A nanobody against a bacterial WbqC family protein

The surface this nanobody covers on its target, a bacterial WbqC family protein, is built largely from loops and short helical stretches. Aromatic and aliphatic side chains lie among asparagines and glycines, offering both nonpolar surface and backbone groups for hydrogen bonding. All structures and outcomes here are computed predictions, untested by experiment.

Target: MKLAIMQPYLFPYLGYFQLMHAVDSFVVYDDVNFIKGGWINRNNILCNGNRQLITLPLLAASPNKLINQIEISSQHKILQSIQQNYRKAPHFESIYPLLESILRYESRNLADFLDFQLRSICAQLDLRPKWHTSSALGKNCELRGQDKVLAICEQLGATEYINLPGGKVLYGPQAFASHGLKLSFIEPRAVSYQQFGNGFLPNLSIIDVMMFNDKEQCAKLLQEYDLG

Starting nanobody: QVQLQESGGGLVQAGGSLRLSCAASGNIYDDTPFGWYRQAPGKEREFVAGISVKNTRYADSVKGRFTISRDNAKNTVYLQMNSLKPEDTAVYYCAAADRFGDKLYWGQGTQVTVSS

This is the structural model for those sequences.
């Protein structure tokens, strides 16, 4: 059984979903500390050939709180920004209602909202991993880093742990092998698709991918990676 | 969009100590993972130490002798190397994960030479 464990991100980029394509089971890592300035509550969308940061506002966010201990503020302009920036995109009429339903989800808990968002987008992308929530697992909650990942893998009966390339600094294959685990990293390929202009701006939110690509095109993009 | 500059290398006798620094600039965040790697002549680049927010990892060959740390206010990562051995002779590289974790950025390297 192939497993990935990731912090929940706001409308993550294509590589995040390529990771979910590569695994059988996915763990939403809701019981780790919030990190200011990361991707948990922020991402970039297209604006006139440039990046525009969208932010989900939070109440009293702190690096001393776990992601599942943070509340969402009641006010944001994300839907307005999506409408303004993508109204002329070829798949706006089919994708905007999905994004509206996600952003109107009534949980004020950040982790619950992001979990719902990830599941909703995966359903649109025809991705169906077996879902788990880290905080609902019966592991030692004091574990951190690689040891916490190894404990989750053991509890779930994983045989392979798959991460993004940045995880190479965090996780060592010998430690995983000593626990009967293969450690692998996806290597996303460079991709491009038609956006509004003659150029292409890569590494935007999955929102951009879905606005410019139908389900069949998205399925092809989800496969554009290697395992190493 | 991430630039890394190593410093602190040099020549040292076996049993000695050195402290390497990696100054980072560009799109660096509090959760950016950093690592130290090394490459001896004729060998492949190998992992030495890694750090995320509070969690560290070390290669077995350096555990107990090397300590990685970071100062987010200065965007600087350190490698304290104690009890150096001739086998530690290598070019030491700083690495940082990119904004999405899709690749590693690398510094230019700093030479560490441990004489017997």
């Amino acid at each position: 059984m192939k497993l990935a464990i990731m912090q929940p991100y706001l409308f993550p980029y294509l590589g995040y979903f390529q990771l979910m394509h590569a695994v059988d089971s996915f763990v939403v890592y809701d019981d780790v500390n919030f990190i200011k300035g990361g991707w948990i509550n922020r991402n970039n969308i297209l604006c006139n050939g440039n990046r525009q940061l969208i932010t989900l506002p939070l109440l009293a966010a702190s690096p001393n709180k776990l992601i599942n201990q943070i509340e969402i503020s009641s006010q944001h302009k994300i839907l307005q920004s999506i409408q303004q920036n993508y109204r002329k995109a070829p798949h706006f009429e089919s994708i905007y209602p999905l994004l509206e339903s996600i952003l109107r989800y009534e949980s004020r808990n950040l982790a619950d909202f992001l979990d719902f968002q990830l599941r909703s987008i995966c359903a649109q992308l025809d991705l169906r991993p077996k879902w788990h929530t880290s905080s609902a697992l019966g592991k030692n909650c004091e574990l951190r880093g690689q040891d916490k990942v190894l404990a989750i893998c053991e509890q779930l009966g994983a045989t392979e742990y798959i991460n993004l390339p940045g995880g190479k600094v965090l996780y060592g294959p010998q430690a995983f092998a000593s626990h009967g685990l293969k450690l692998s990293f996806i290597e996303p390929r460079a991709v491009s698709y038609q956006q509004f202009g003659n150029g292409f701006l890569p590494n935007l939110s999955i929102i951009d991918v879905m606005m410019f690509n139908d389900k069949e095109q998205c399925a092809k993009l989800l496969q554009e990676y290697d395992l190493g | 969009q991430v630039q890394l500059q190593e410093s602190g290398g040099g020549l040292v006798q076996a049993g000695g100590s050195l402290r390497l620094s990696c100054a980072a600039s560009g799109n660096i965040y509090d959760d950016t993972p950093f690592g130290w790697y090394r490459q001896a002549p004729g060998k492949e680049r190998e992992f030495v130490a890694g750090i995320s927010v509070k969690n560290t990892r070390y290669a077995d060959s350096v555990k107990g002798r090397f300590t990685i740390s970071r100062d987010n206010a200065k965007n600087t990562v350190y490698l304290q190397m104690n009890s150096l051995k001739p086998e530690d002779t290598a070019v030491y590289y700083c690495a940082a994960a990119d904004r999405f974790g899709d690749k590693l950025y690398w510094g230019q390297g700093t030479q560490v030479t441990v004489s017997s």

Numbering runs sequentially along each chain and follows no antibody scheme. At the start, the binder's CDR3 lies against target Tyr13, Trp39, Gly166 and Asn203. Its CDR1 and CDR2 meet target Ile35 and the stretch from Lys168 to Tyr171, where the framework also covers Val169. Each mutant is made from the best design so far, the incumbent, and compared with it.

With arginine in place of Gly50 and glutamate in place of Asp102, the binder scores below the incumbent. Framework-adjacent Gly50 of CDR2 grazes target Val169, and Asp102 in CDR3 hydrogen-bonds to target Tyr13. The mutant cannot be placed reliably. Arginine may be too large for the space, but either mutation could be responsible.

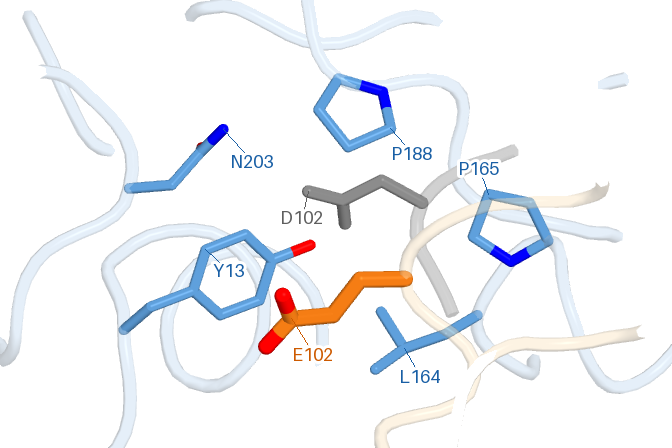
Glutamate in place of Asp102 near target Tyr13, Pro165 and Pro188, with the old side chain gray, the new one orange and target residues blue. In every panel, a dashed line is a polar contact in that particular model; the description keeps to bonds found in a majority of the models.

Tyrosine in place of Phe100 and serine in place of Gly101, both in CDR3, leave predicted affinity about level. The tyrosine keeps target Trp39 and Asn203 and hydrogen-bonds to Asn44, but leaves Tyr13. The serine loses glycine's backbone hydrogen bond with target Gly166. Gains and losses may cancel, and the incumbent stays.

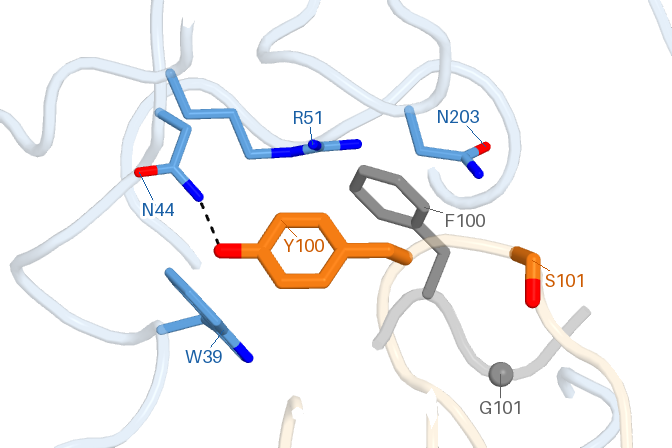
Tyrosine in place of Phe100 and serine in place of Gly101 near target Trp39, Asn44 and Asn203, with the old binder laid onto the new pose.

A mutant with asparagine in place of Gly35 and threonine in place of Ile51 scores below the incumbent. Binder Gly35, in CDR1, only brushes target Val169, and Ile51, in CDR2, has no lasting target contact. No dependable binding geometry emerges, so contacts do not explain the result.

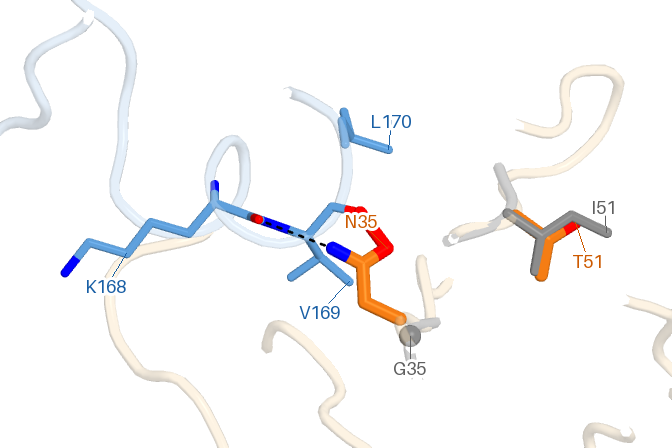
Asparagine in place of Gly35 and threonine in place of Ile51, with target Lys168, Val169 and Leu170.

Leucine in place of both Pro33 and Arg99 decreases predicted affinity and leaves the binder's position uncertain. In the incumbent, Pro33 of CDR1 rests on target Val169 and Leu170, and Arg99 of CDR3 on Trp39. Losing the rigid proline might loosen CDR1, though the two effects cannot be separated.

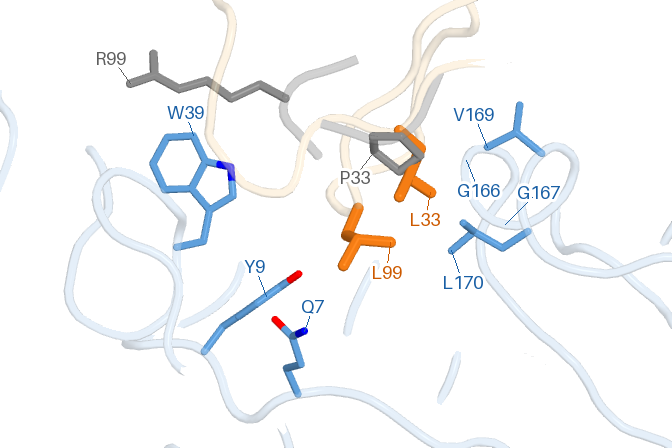
Leucine in place of Pro33 and Arg99 near target Trp39, Val169 and Leu170, with the mutant laid onto the earlier pose.

Lysine in place of Asn55, in CDR2, scores below the incumbent. The asparagine sits at the edge of target Arg144 and Gly145, and the mutant has no reliable placement. Repulsion between the lysine and Arg144 is a plausible cause.

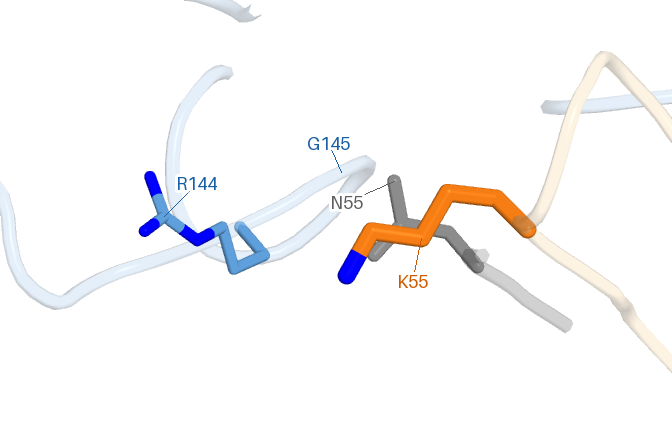
Lysine in place of Asn55 beside target Arg144 and Gly145.

With valine in place of Arg99, predicted affinity is essentially unchanged and the incumbent stands. Arginine's contact with target Trp39 goes, and valine finds no steady partner. The long charged side chain therefore seems dispensable.

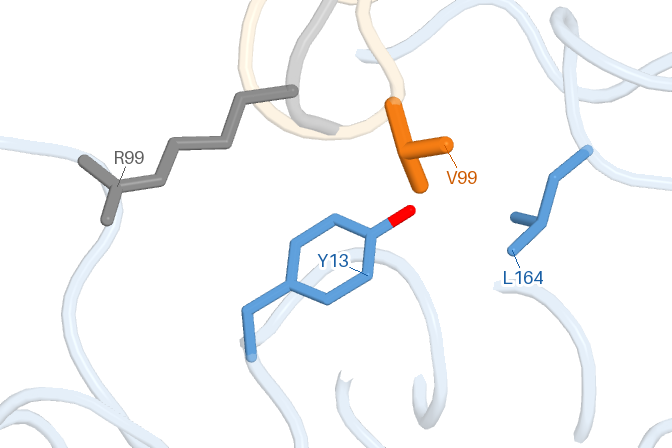
Valine in place of Arg99, with target Tyr13 and Leu164 and the old binder laid onto the new pose.

Phenylalanine in place of Ser52, together with tyrosine in place of Phe100, increases predicted affinity, and this mutant becomes the incumbent. In CDR2, the phenylalanine lies against target Ile35 and Leu170, a nonpolar pair of which serine only skimmed the latter. Tyr100 retains the old ring's contacts with target Tyr13, Trp39 and Asn203 and adds a hydrogen bond to Asn43. Either change may contribute.

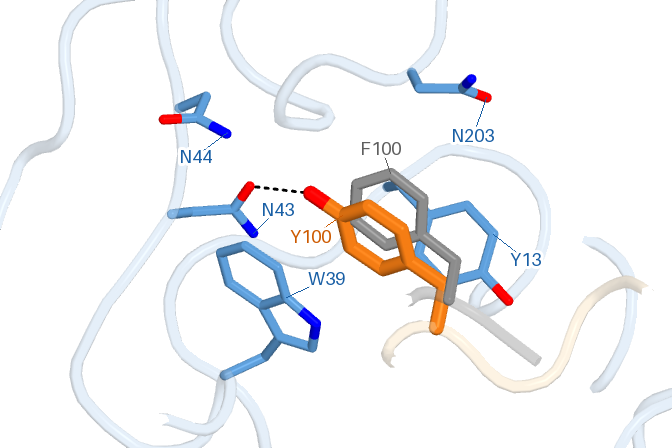
Tyrosine in place of Phe100 among target Tyr13, Trp39, Asn43 and Asn203.

Aspartate in place of Tyr100 scores below the new incumbent. The backbone hydrogen bond to target Tyr13 survives and a bond to Asn203 appears, but contact with Trp39 and the bond to Asn43 are lost. A short carboxylate is apparently a poor substitute for a ring beside tryptophan.

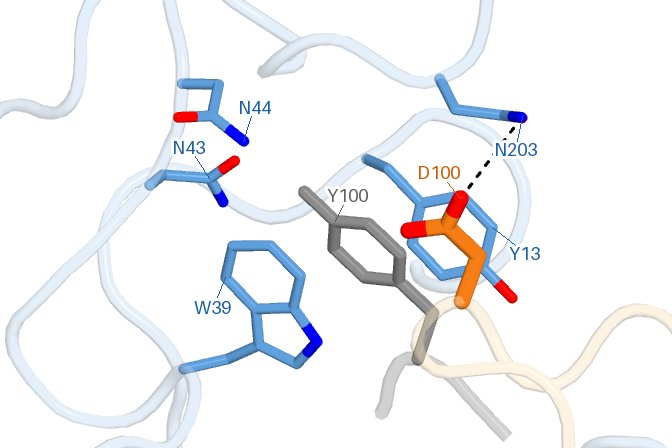
Aspartate in place of Tyr100 among target Tyr13, Trp39, Asn43 and Asn203.

When CDR3 carries asparagine in place of Ala97 and tryptophan in place of Gly101, predicted affinity decreases sharply. Both original residues sit against target Gly166, the glycine through a backbone hydrogen bond, and the mutant has no trustworthy fit. So close an approach probably leaves little room for bulk.

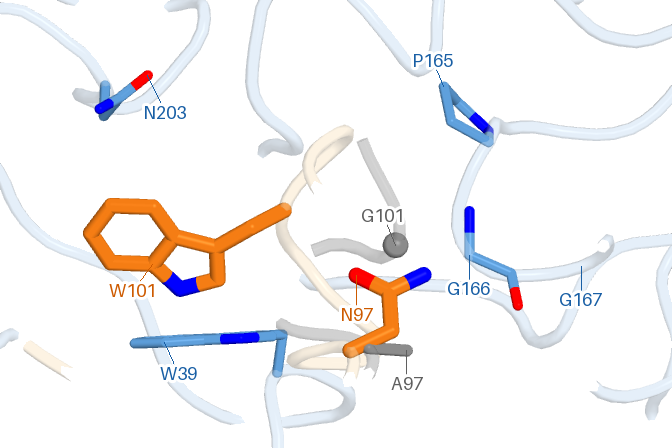
Asparagine in place of Ala97 and tryptophan in place of Gly101 near target Pro165, Gly166 and Gly167, with the mutant laid onto the earlier pose.

Isoleucine in place of Tyr29 and methionine in place of Asp102 give a mutant that scores above the incumbent and succeeds it. Ile29, in CDR1, lightly touches target Gly37 to Trp39, where tyrosine brushed only Gly37. Asp102 had been resting on target Pro188, and methionine spans both Pro188 and Tyr13, rings that plausibly suit a flexible nonpolar chain. Elsewhere, binder Asn55 and Leu104 gain contacts while Asp31 and Pro33 lose some, so credit is hard to assign.

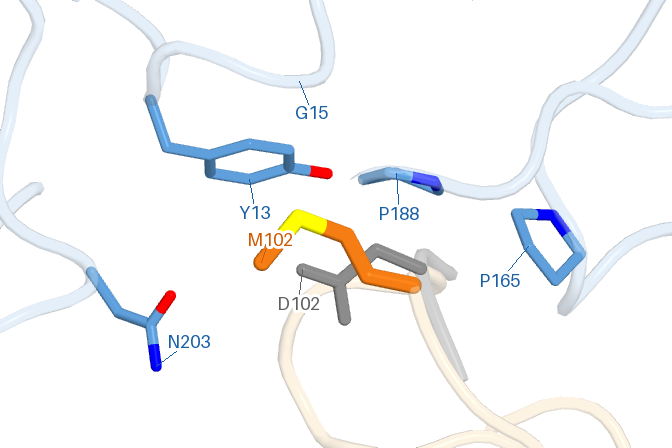
Methionine in place of Asp102 near target Tyr13, Pro165 and Pro188.

Predicted affinity decreases with histidine in place of Lys54 and asparagine in place of Tyr100. In CDR2, the lysine's hydrogen bond to target Asn64 goes unreplaced. Asn100 holds on to target Tyr13 but gives up Trp39 and Asn203. This echoes the aspartate result, although the loss at position 54 may also matter.

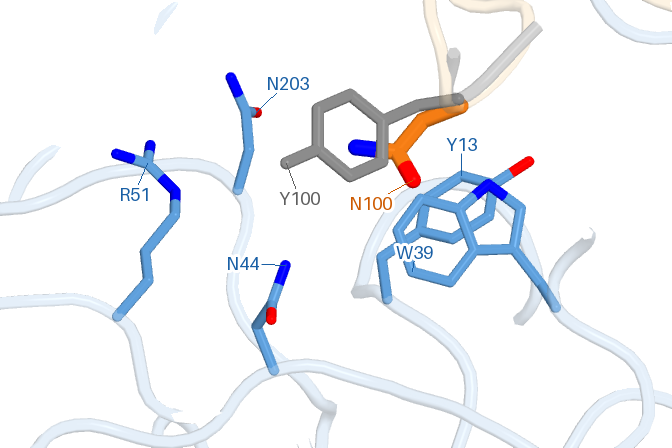
Asparagine in place of Tyr100 near target Tyr13, Trp39 and Asn203.

The binder with leucine in place of Ile29 and tyrosine in place of Arg99 scores below the incumbent. Leucine settles on target Trp39, and tyrosine keeps arginine's contact and backbone hydrogen bond with that residue. Binder Leu104 leaves target Val169 as Pro33 returns to it, and Tyr100 regains a bond to target Asn43. These exchanges do not explain the decline.

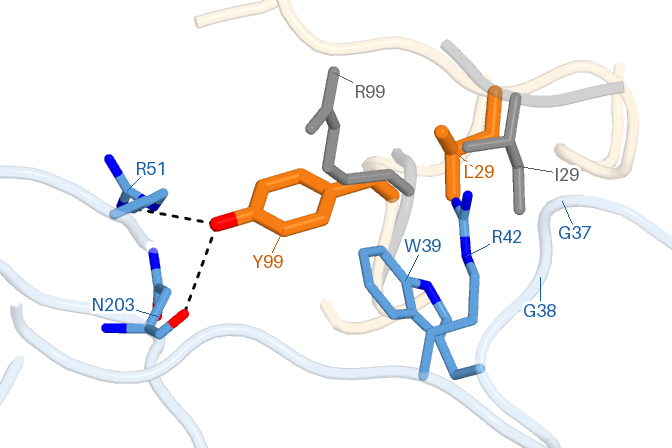
Leucine in place of Ile29 and tyrosine in place of Arg99 near target Gly37, Gly38, Trp39 and Arg51.

Proline in place of Phe52, paired with tyrosine in place of Met102, scores far below the incumbent, and no convincing complex is predicted. The mutations remove side chains that cover target Ile35 and Leu170 on one side and Tyr13 and Pro188 on the other. Proline may distort CDR2, or the stiff tyrosine may not fit where methionine does.

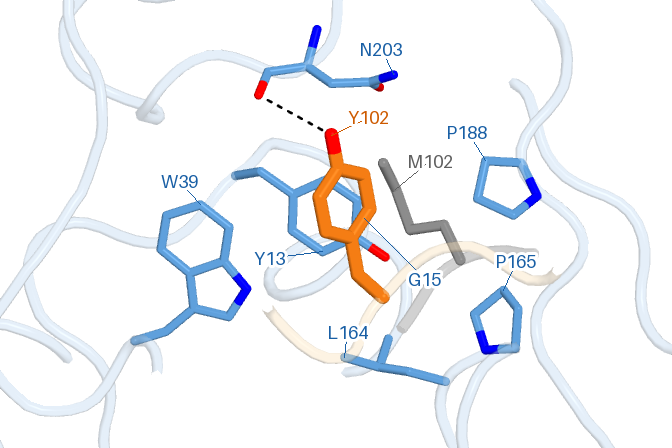
Tyrosine in place of Met102 near target Tyr13, Pro165 and Pro188.

Arginine in place of Phe52 increases predicted affinity and is carried forward. It gives up target Ile35 but still lies along Leu170, and it hydrogen-bonds to Gln7 and Tyr9. Binder Asp31 returns to target Ile35, and Ile29 settles on Trp39. This lone mutation suggests that the site rewards a long aliphatic stem ending in hydrogen-bond donors.

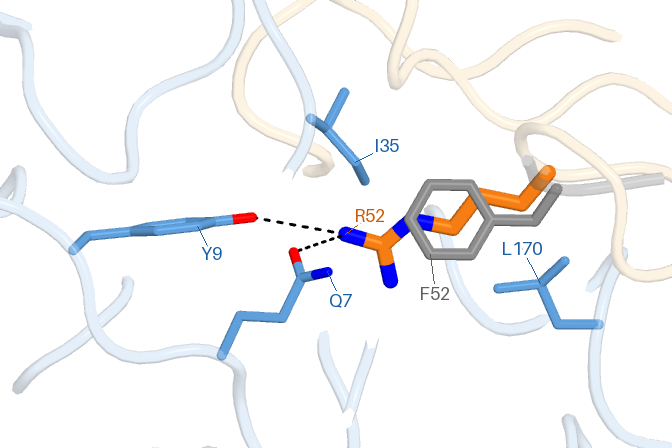
Arginine in place of Phe52 among target Gln7, Tyr9, Ile35 and Leu170.

With tyrosine in place of Asn55 and serine in place of Arg99, the mutant scores above the incumbent and takes over. Tyr55 covers target Gly145 and Leu170 and hydrogen-bonds to the backbone of Gln146, where asparagine made only glancing contact. Ser99 keeps the contact and backbone bond with target Trp39 while removing a positive charge near target Arg51. Binder Tyr100 also reaches target Leu204. Both mutations could help, though removing Arg99 alone made no clear difference earlier.

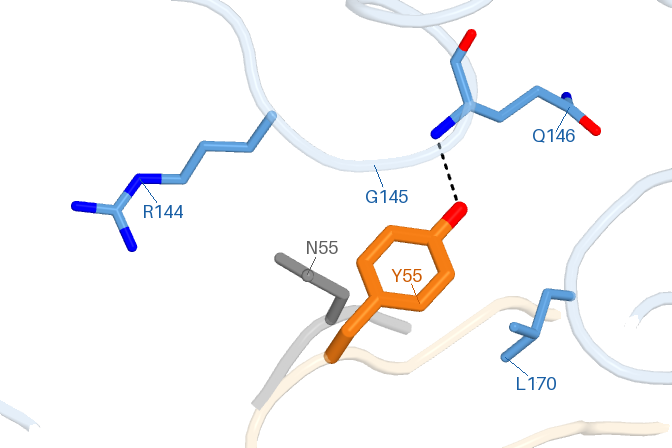
Tyrosine in place of Asn55 beside target Arg144, Gly145, Gln146 and Leu170.

This is the best design overall, scoring far above the start with a confidently predicted interface. It carries the new residues Ile29, Arg52, Tyr55, Ser99, Tyr100 and Met102.

Final nanobody: QVQLQESGGGLVQAGGSLRLSCAASGNIIDDTPFGWYRQAPGKEREFVAGIRVKYTRYADSVKGRFTISRDNAKNTVYLQMNSLKPEDTAVYYCAAADSYGMKLYWGQGTQVTVSS

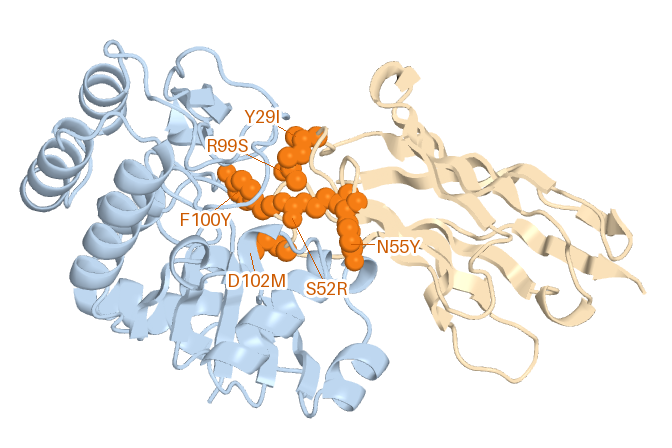
The final complex, with the target pale blue, the binder pale orange and side chains that differ from the start as orange spheres.

The predictions favor a binder that covers both the target's aromatic patch and the stretch around Leu170. At the first, binder position 100 calls for an aromatic ring against target Tyr13, Trp39 and Asn203, and position 102 appears to suit a flexible nonpolar chain between Tyr13 and Pro188. At the second, arginine at binder position 52 bridges target Leu170 to Gln7 and Tyr9, and tyrosine at 55 adds nonpolar contact and a bond to the target backbone. Binder Arg57, never mutated, hydrogen-bonds to the backbone of target Lys168, Leu170 and Tyr171, while framework Tyr37 and Phe47 cover Val169.

Position 99 can be small, and Gly101 is best kept for its backbone bond with target Gly166. The clearest things to avoid are lysine at 55 and short polar side chains at 100. On the weaker evidence of paired mutations, the predictions also disfavor enlarging the small binder residues at 35, 50 and 97, adding a large ring at 101 or 102, replacing Pro33 and putting proline at 52.